Side-chain recognition between a minibinder and a Fusarium Ecp2 domain

A phenylalanine on a strand marked the site studied on the target, an Ecp2 effector protein domain-containing protein from the Fusarium sambucinum species complex. Facing it was a helical minibinder of 89 residues.

Target sequence: MKLSLFLSAIGVSGTLADFTVFMTHHTSPATDFKNYQIHDATPRTWDEMKKMKRWAEKSDVSGSKVGVRCKGSGCGYMGPVRDIEQLEMHFTNNPLYHWTIYKDRNWGMYGRDGVKYGECEITTGNDFTVVSENDKVVGHRKFKCRTRFTAAQIASRN

Starting binder: MEELLEKLERELLKKYKDPKTRRILRKIMKFVMEQADQYEDMEDLKEFVINVFKNIIKKQSDEAFKEVLKEIKKIIIKALDEEEEEEEQ

Structure prediction before any mutation:
């Protein structure tokens, strides 16, 4: 029991994570562009936002097509999140980082293999706004997903 | 990527000598290079570049200049496509 409790406590405490999915809107004199980002903590500065990758919204993210596909009447920057039917997140071509959040499965996050990798929720949350010179990024919170993976791990290269 | 974009800017500046074109090209390439490392793959970077040109072209009133900017956009996107193909081989 004590060894099992020790390993469970360390493993659970040290490996449990969550990340938040945002839809971002970057505006400046040269751009008006929307993307998705994921963050382990809500960015408070431009540099914190800039450290994370941006993914395009696409109608098809199958095969090697990295990006985010959204289905449902809630899709869009200001769309009501509870009306998103599916959010397919193909973050890298590592098959471990390609998941879909399903409304009809209690906002569960499932891999291409059909296995559940996390549970997501819609909450009133903290949106963010960060600025640098003539650039502004506003992030609207879409989902917070409890999983064993961090945004930092997903965005890691190599 | 920054090295590719810097090389591309130098080649474009050899081709386009008009001072107005050169000024806007330098601004565009600087902005793109500042944002490039946030995009996971080449397709996403190309979409960002297309958005930048769309917004800049929309602000122009001179139709001939708009066409010059469209040409420059095509050259940049083609160069990014060719770099992606080389890396895949």
């Amino acid at each position: 029991m004590k060894l099992s409790l020790f390993l469970s406590a360390i493993g659970v405490s040290g490996t449990l994570a969550d990340f938040t999915v945002f839809m971002t809107h970057h505006t400046s004199p040269a751009t008006d562009f929307k993307n998705y980002q994921i963050h382990d903590a809500t960015p408070r500065t431009w540099d914190e936002m800039k450290k994370m990758k941006r993914w395009a919204e696409k109608s098809d993210v199958s095969g090697s097509k990295v990006g985010v596909r959204c289905k449902g009447s809630g899709c869009g920057y200001m769309g009501p999140v509870r009306d998103i039917e599916q959010l397919e997140m193909h973050f890298t071509n590592n098959p471990l980082y390609h998941w879909t959040i399903y409304k009809d499965r209690n906002w569960g996050m499932y891999g291409r293999d059909g296995v559940k990798y996390g549970e997501c929720e819609i909450t009133t949350g903290n949106d963010f706004t960060v600025v640098s010179e003539n650039d502004k990024v506003v992030g609207h919170r879409k989902f917070k997903c409890r999983t064993r993976f961090t945004a930092a791990q997903i965005a890691s290269r190599n | 990527m920054e090295e590719l974009l810097e090389k591309l800017e130098r080649e474009l500046l050899k081709k386009y000598k008009d001072p107005k074109t050169r000024r806007i090209l330098r601004k565009i390439m600087k902005f793109v290079m500042e944002q490039a490392d946030q995009y996971e793959d080449m397709e996403d970077l190309k979409e960002f570049v297309i958005n930048v040109f769309k917004n800049i072209i929309k602000k122009q009133s001179d139709e001939a200049f708009k066409e010059v900017l469209k040409e420059i956009k095509k050259i940049i996107i083609k160069a990014l496509d060719e770099e992606e193909e080389e890396e895949e081989q």

Every structure and outcome described here was a computed prediction, and none came from a laboratory measurement.

At the start, that phenylalanine, target Phe33, lay against binder Tyr39, Glu47, Phe48 and Asn51. The binder's second and third helices also met target Pro29, Ala30 and Thr31, while the end of helix 2 followed a basic stretch from target Lys50 to Arg54. Each round mutated the best binder so far, called the parent sequence, and was judged against it.

Round 1. The mutation of asparagine 55 to lysine was classified as strongly affinity-reducing in the prediction. From helix 3, the asparagine had rested against target Ala30 and Thr31. The variant could not be placed reliably on the target, so a poor fit of the long, charged side chain could only be inferred.

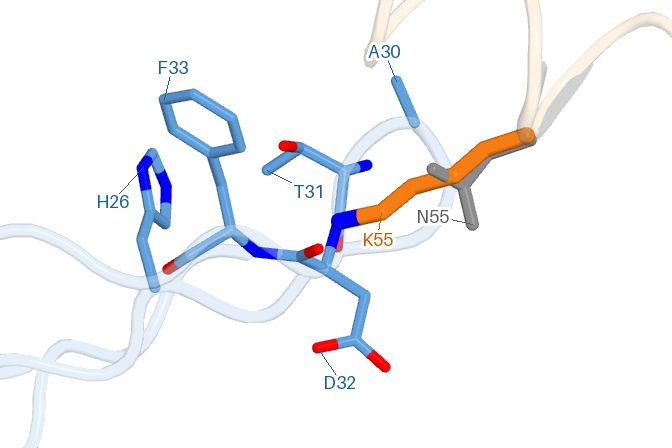
Asparagine 55 to lysine, laid onto the earlier design's pose near target Ala30 and Thr31, with the old side chain gray, the new one orange and target residues blue. Throughout, dashed lines are the polar contacts of just the one model drawn; the text goes by what most predictions agree on, which may be fewer bonds.

Round 2. The variant tyrosine 39 to arginine was annotated as sharply lowering predicted affinity. This loop tyrosine had lain against target Phe33 and Arg54, and no dependable binding mode emerged without it. Arginine removed an aromatic ring and may have been repelled by the target's own arginine.

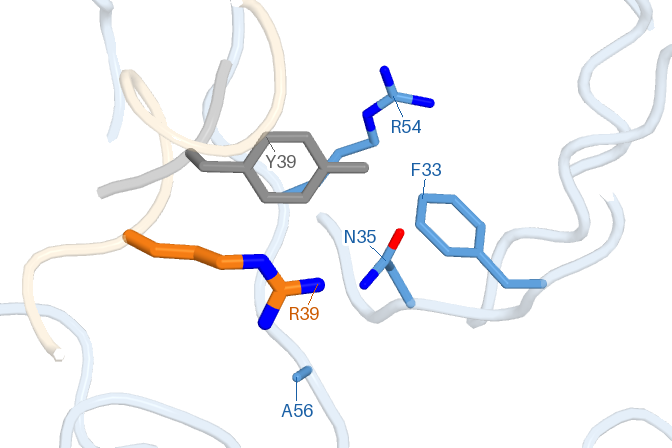
Tyrosine 39 to arginine, beside target Phe33 and Arg54.

Round 3. As modelled, glutamine 38 to tyrosine appeared to compromise binding severely. At the end of helix 2, the glutamine had hydrogen-bonded to target Arg54 and to the backbone of target Lys50 and Met52. The variant's position was uncertain, plausibly because a bulky ring could not reproduce the amide's bonds.

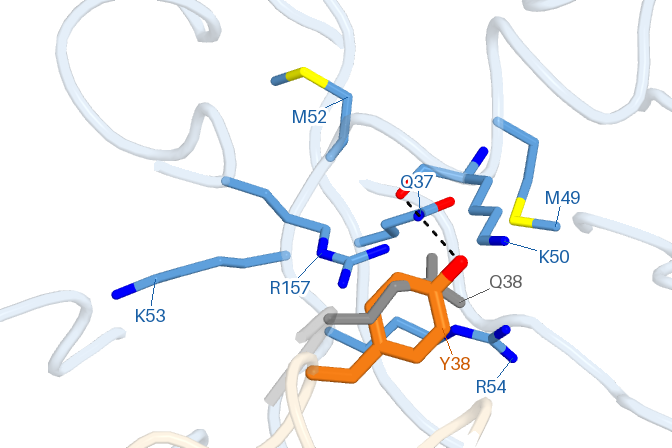
Glutamine 38 to tyrosine, with target Lys50, Met52 and Arg54.

Round 4. Here glutamate 40 to valine was examined, and predicted binding was enhanced. The loop glutamate had touched target Val66, whereas valine settled against target Lys53 and Trp55. A small nonpolar group probably suited the tryptophan ring and the lysine's hydrocarbon stem better than a carboxylate did. This variant became the parent sequence.

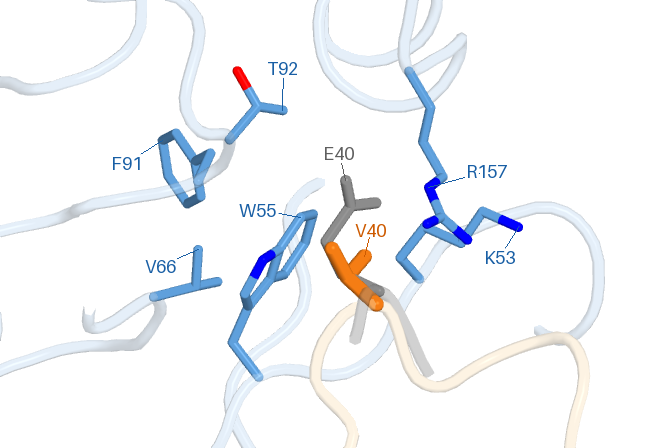
Glutamate 40 to valine, among target Lys53, Trp55 and Val66.

Round 5. Phenylalanine 31 to valine gave what was expected to be a far worse binder. The ring on helix 2 had covered target His26, Ala30 and Thr31, but valine only grazed the threonine. It seemed too short, and new contacts from binder Gln35 and Asn55 did not compensate.

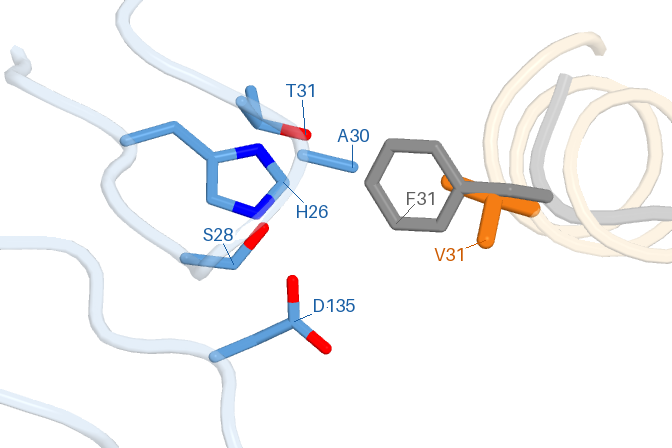
Phenylalanine 31 to valine, facing target His26, Ala30 and Thr31.

Round 6. The mutant combining aspartate 41 to glutamate with phenylalanine 48 to tyrosine was classified as much weaker in computed affinity. Loop position 41 lost its salt bridge to target Lys58. On helix 3, the tyrosine stayed against target Phe33 and added a hydrogen bond to target Thr31, but binder Asp37 lost its bridge to target Lys50. The broken charge pairs may have outweighed the new bond, though neither mutation was tested alone.

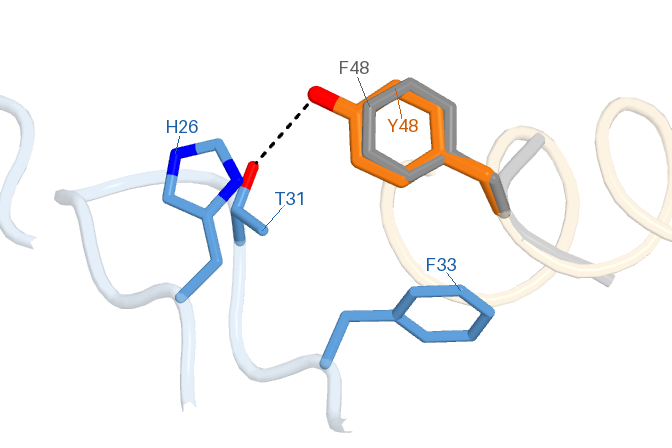
Phenylalanine 48 to tyrosine, near target Thr31 and Phe33.

Round 7. The variant with glutamate 34 to aspartate and glutamine 38 to asparagine was annotated as greatly lowering predicted affinity. Both helix 2 side chains became one carbon shorter. Binder Asn38 kept the backbone bonds but lost a further hydrogen bond to target Arg54 and the packing against target Lys50, whose salt bridge passed from binder Asp37 to Asp34. Reach apparently mattered even with the functional groups conserved.

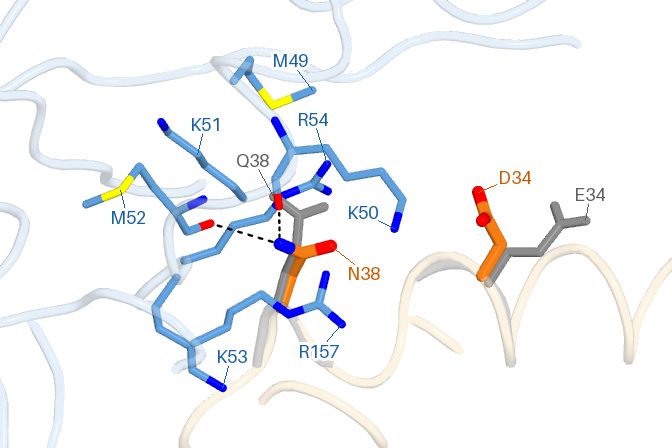
Glutamate 34 to aspartate and glutamine 38 to asparagine, along target Lys50, Met52 and Arg54.

Round 8. In the prediction, tyrosine 39 to phenylalanine with glutamine 60 to tyrosine appeared to compromise binding. The ring at 39 still met target Phe33 and Arg54, and loop position 60 made no lasting contact in either form. Binder Asn51 lost a hydrogen bond to target Thr31, but the contacts offered no clear explanation.

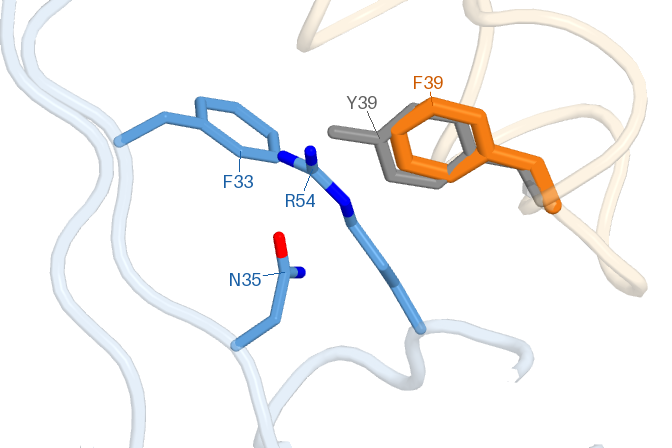
Tyrosine 39 to phenylalanine, with target Phe33, Asn35 and Arg54.

Round 9. Here glutamine 38 to threonine and valine 40 to tyrosine were examined together, and modelled binding was greatly diminished. No trustworthy arrangement of the complex remained. Threonine may have fallen short of the glutamine's partners, or tyrosine may have crowded target Lys53 and Trp55, where valine had fitted.

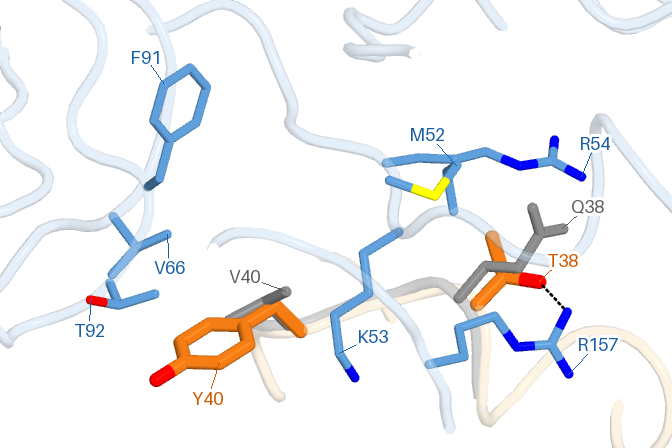
Glutamine 38 to threonine and valine 40 to tyrosine, near target Lys53, Arg54 and Val66.

Round 10. Phenylalanine 48 to methionine with asparagine 55 to histidine was predicted to make a worse binder. Methionine still touched target Phe33, and histidine kept the asparagine's contacts while bonding to the backbone of target Pro29. Binder Glu47, however, left target Phe33, so looser packing around that ring was one possible cause.

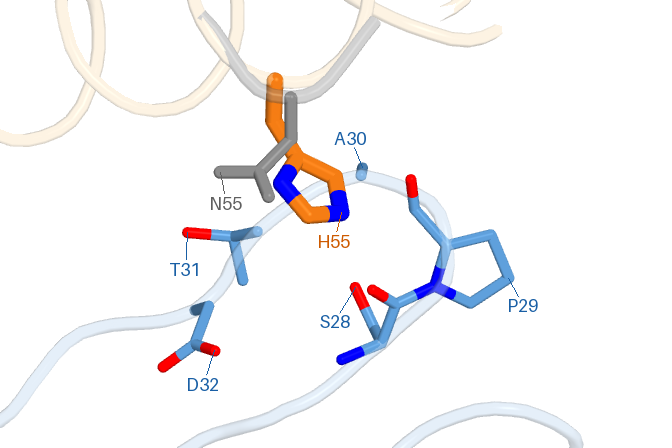
Asparagine 55 to histidine, beside target Pro29, Ala30 and Thr31.

Round 11. The mutant carrying phenylalanine 31 to tryptophan and glutamate 43 to lysine was classified as strongly reducing predicted affinity. Tryptophan reached target Pro29 and hydrogen-bonded to target Asp135, but gave up target His26 and Thr31. On helix 3, the glutamate had brushed target Lys58, while lysine found no steady partner. Either the shifted ring or a positive charge near that target lysine could have been responsible.

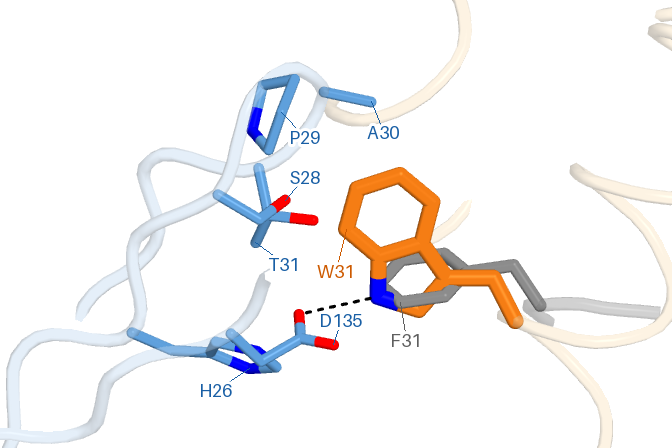
Phenylalanine 31 to tryptophan, with target His26, Pro29, Thr31 and Asp135.

Round 12. The variant isoleucine 56 to valine was annotated as affinity-lowering in the model. Isoleucine had reached from helix 3 to target Ala30, and valine, smaller by one carbon, no longer held that contact. Even this small nonpolar patch seemed to contribute.

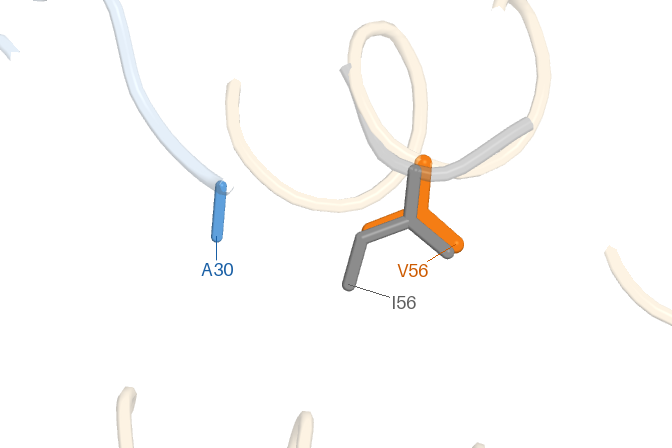
Isoleucine 56 to valine, opposite target Ala30.

Round 13. As computed, asparagine 55 to lysine, now in the Val40 parent sequence, appeared to compromise binding severely. Lysine stayed against target Ala30 and Thr31, reached target Pro29 and bonded to the backbone of target Ser28 and Thr31. These gains did not explain the result, which may have reflected the cost of confining a flexible, charged group.

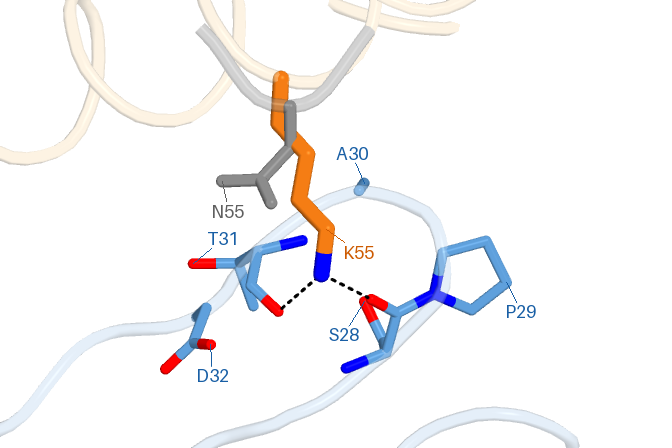
Asparagine 55 to lysine, along target Ser28 to Asp32.

Round 14. Here phenylalanine 31 to histidine and aspartate 41 to serine were examined, and predicted binding was enhanced. Histidine replaced the phenyl ring's packing with a hydrogen bond to target Thr31, while serine gave up the salt bridge and only skimmed target Lys58. Binder Gln35 gained contacts with target His26 and Arg54, and binder Val40 reached target Val66, although binder Asp44 and Asn51 each lost a hydrogen bond. A polar ring may have suited this partly polar patch, but the credit could not be divided. Both mutations entered the parent sequence.

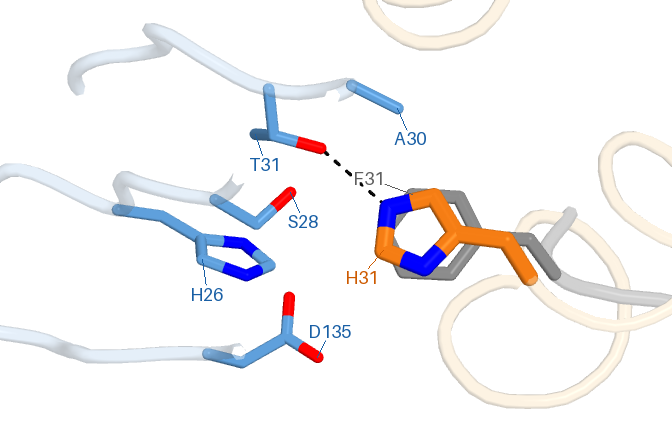
Phenylalanine 31 to histidine, facing target His26, Ala30 and Thr31.

Round 15. Phenylalanine 48 to valine with valine 49 to serine was expected to give a far worse binder. Binder Val48 still touched target Phe33, and position 49 had no stable target contact before or after. Hydrogen bonds from binder His31 to target Thr31 and from binder Tyr39 to target Arg54 disappeared. The loss of aromatic surface, or a less well-packed helix 3, might have unsettled the interface.

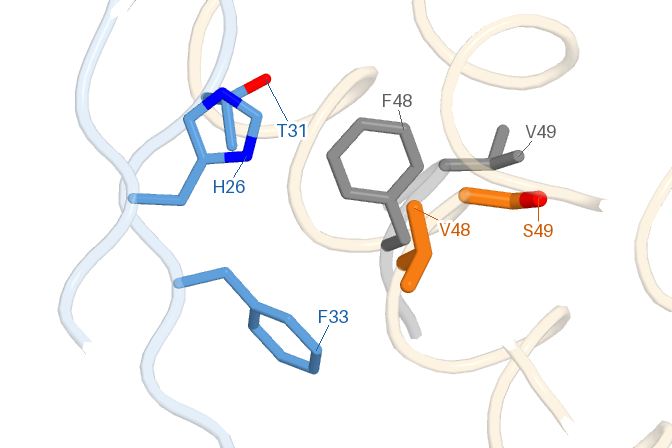
Phenylalanine 48 to valine and valine 49 to serine, with target Thr31 and Phe33.

Round 16. The mutant pairing asparagine 55 to lysine with leucine 80 to valine was classified as much weaker in predicted affinity. Lysine again bonded to the backbone of target Ser28 and Thr31, while binder Gln35 lost its bond to target Arg54 and binder Glu47 left target Phe33. Position 80, on helix 4, had no steady target partner. Its earlier results alone made lysine the likelier cause.

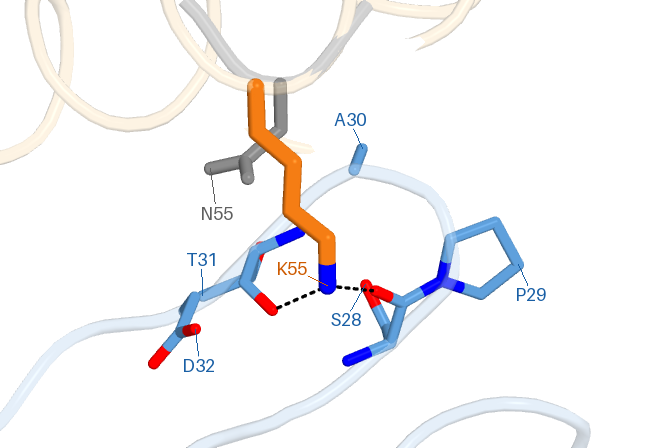
Asparagine 55 to lysine, near target Ser28, Thr31 and Asp32.

Round 17. In the model, lysine 73 to arginine appeared roughly neutral for binding. Neither side chain engaged the target from helix 4, and the charge was conserved. Binder Asn51 lost its packing against target Asp32 at little apparent cost. The parent sequence was retained.

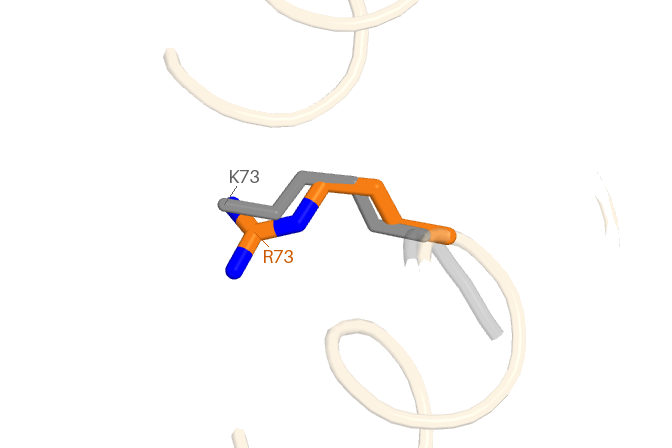
Lysine 73 to arginine, with no target residue close enough to be drawn.

Round 18. Here histidine 31 to valine was examined, and predicted binding was diminished. The hydrogen bond to target Thr31 gave way to a glancing contact, and binder Tyr39 lost its bond to target Arg54, although other hydrogen bonds formed. As in round 5, valine seemed unable to replace either a ring's packing or its polar bond.

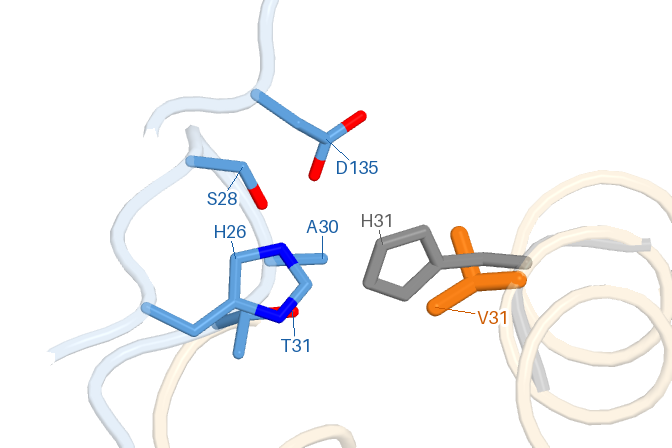
Histidine 31 to valine, beside target His26, Ala30 and Thr31.

The best design was that of round 14, which carried phenylalanine 31 to histidine, glutamate 40 to valine and aspartate 41 to serine. It was predicted to be a far better binder than the starting design, and its interface was modelled with confidence.

Final binder: MEELLEKLERELLKKYKDPKTRRILRKIMKHVMEQADQYVSMEDLKEFVINVFKNIIKKQSDEAFKEVLKEIKKIIIKALDEEEEEEEQ

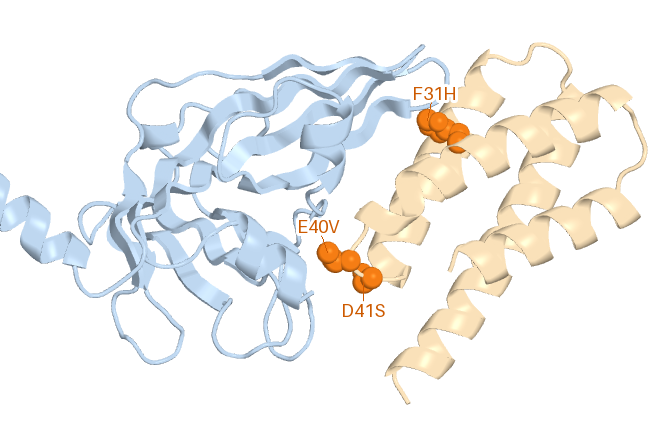
The whole final complex, with the target pale blue, the binder pale orange and the side chains that differ from the start as orange spheres.

Along the target's basic stretch, the predictions favored glutamine at binder position 38, an amide long enough to engage both the target backbone and Arg54. They favored tyrosine at 39, against target Phe33 and Arg54, and a compact nonpolar valine at 40, against target Lys53, Trp55 and Val66. In the best design, acidic residues flanked this segment, with binder Asp37 paired to target Lys50 and binder Glu43 and Asp44 to target Lys58.

Along target Pro29 to Phe33, the predictions favored a medium-sized ring at binder position 31, best as histidine accompanied by serine at 41. They also preferred a small, neutral asparagine at 55, the full reach of isoleucine at 56 and phenylalanine at 48, although the last was only ever replaced alongside another mutation. They most clearly disfavored lysine at 55, arginine at 39, tyrosine at 38 and valine at 31 or 56. Added hydrogen bonds were a poor guide to predicted affinity, which seemed to depend more on matching each side chain's length and charge to its surroundings.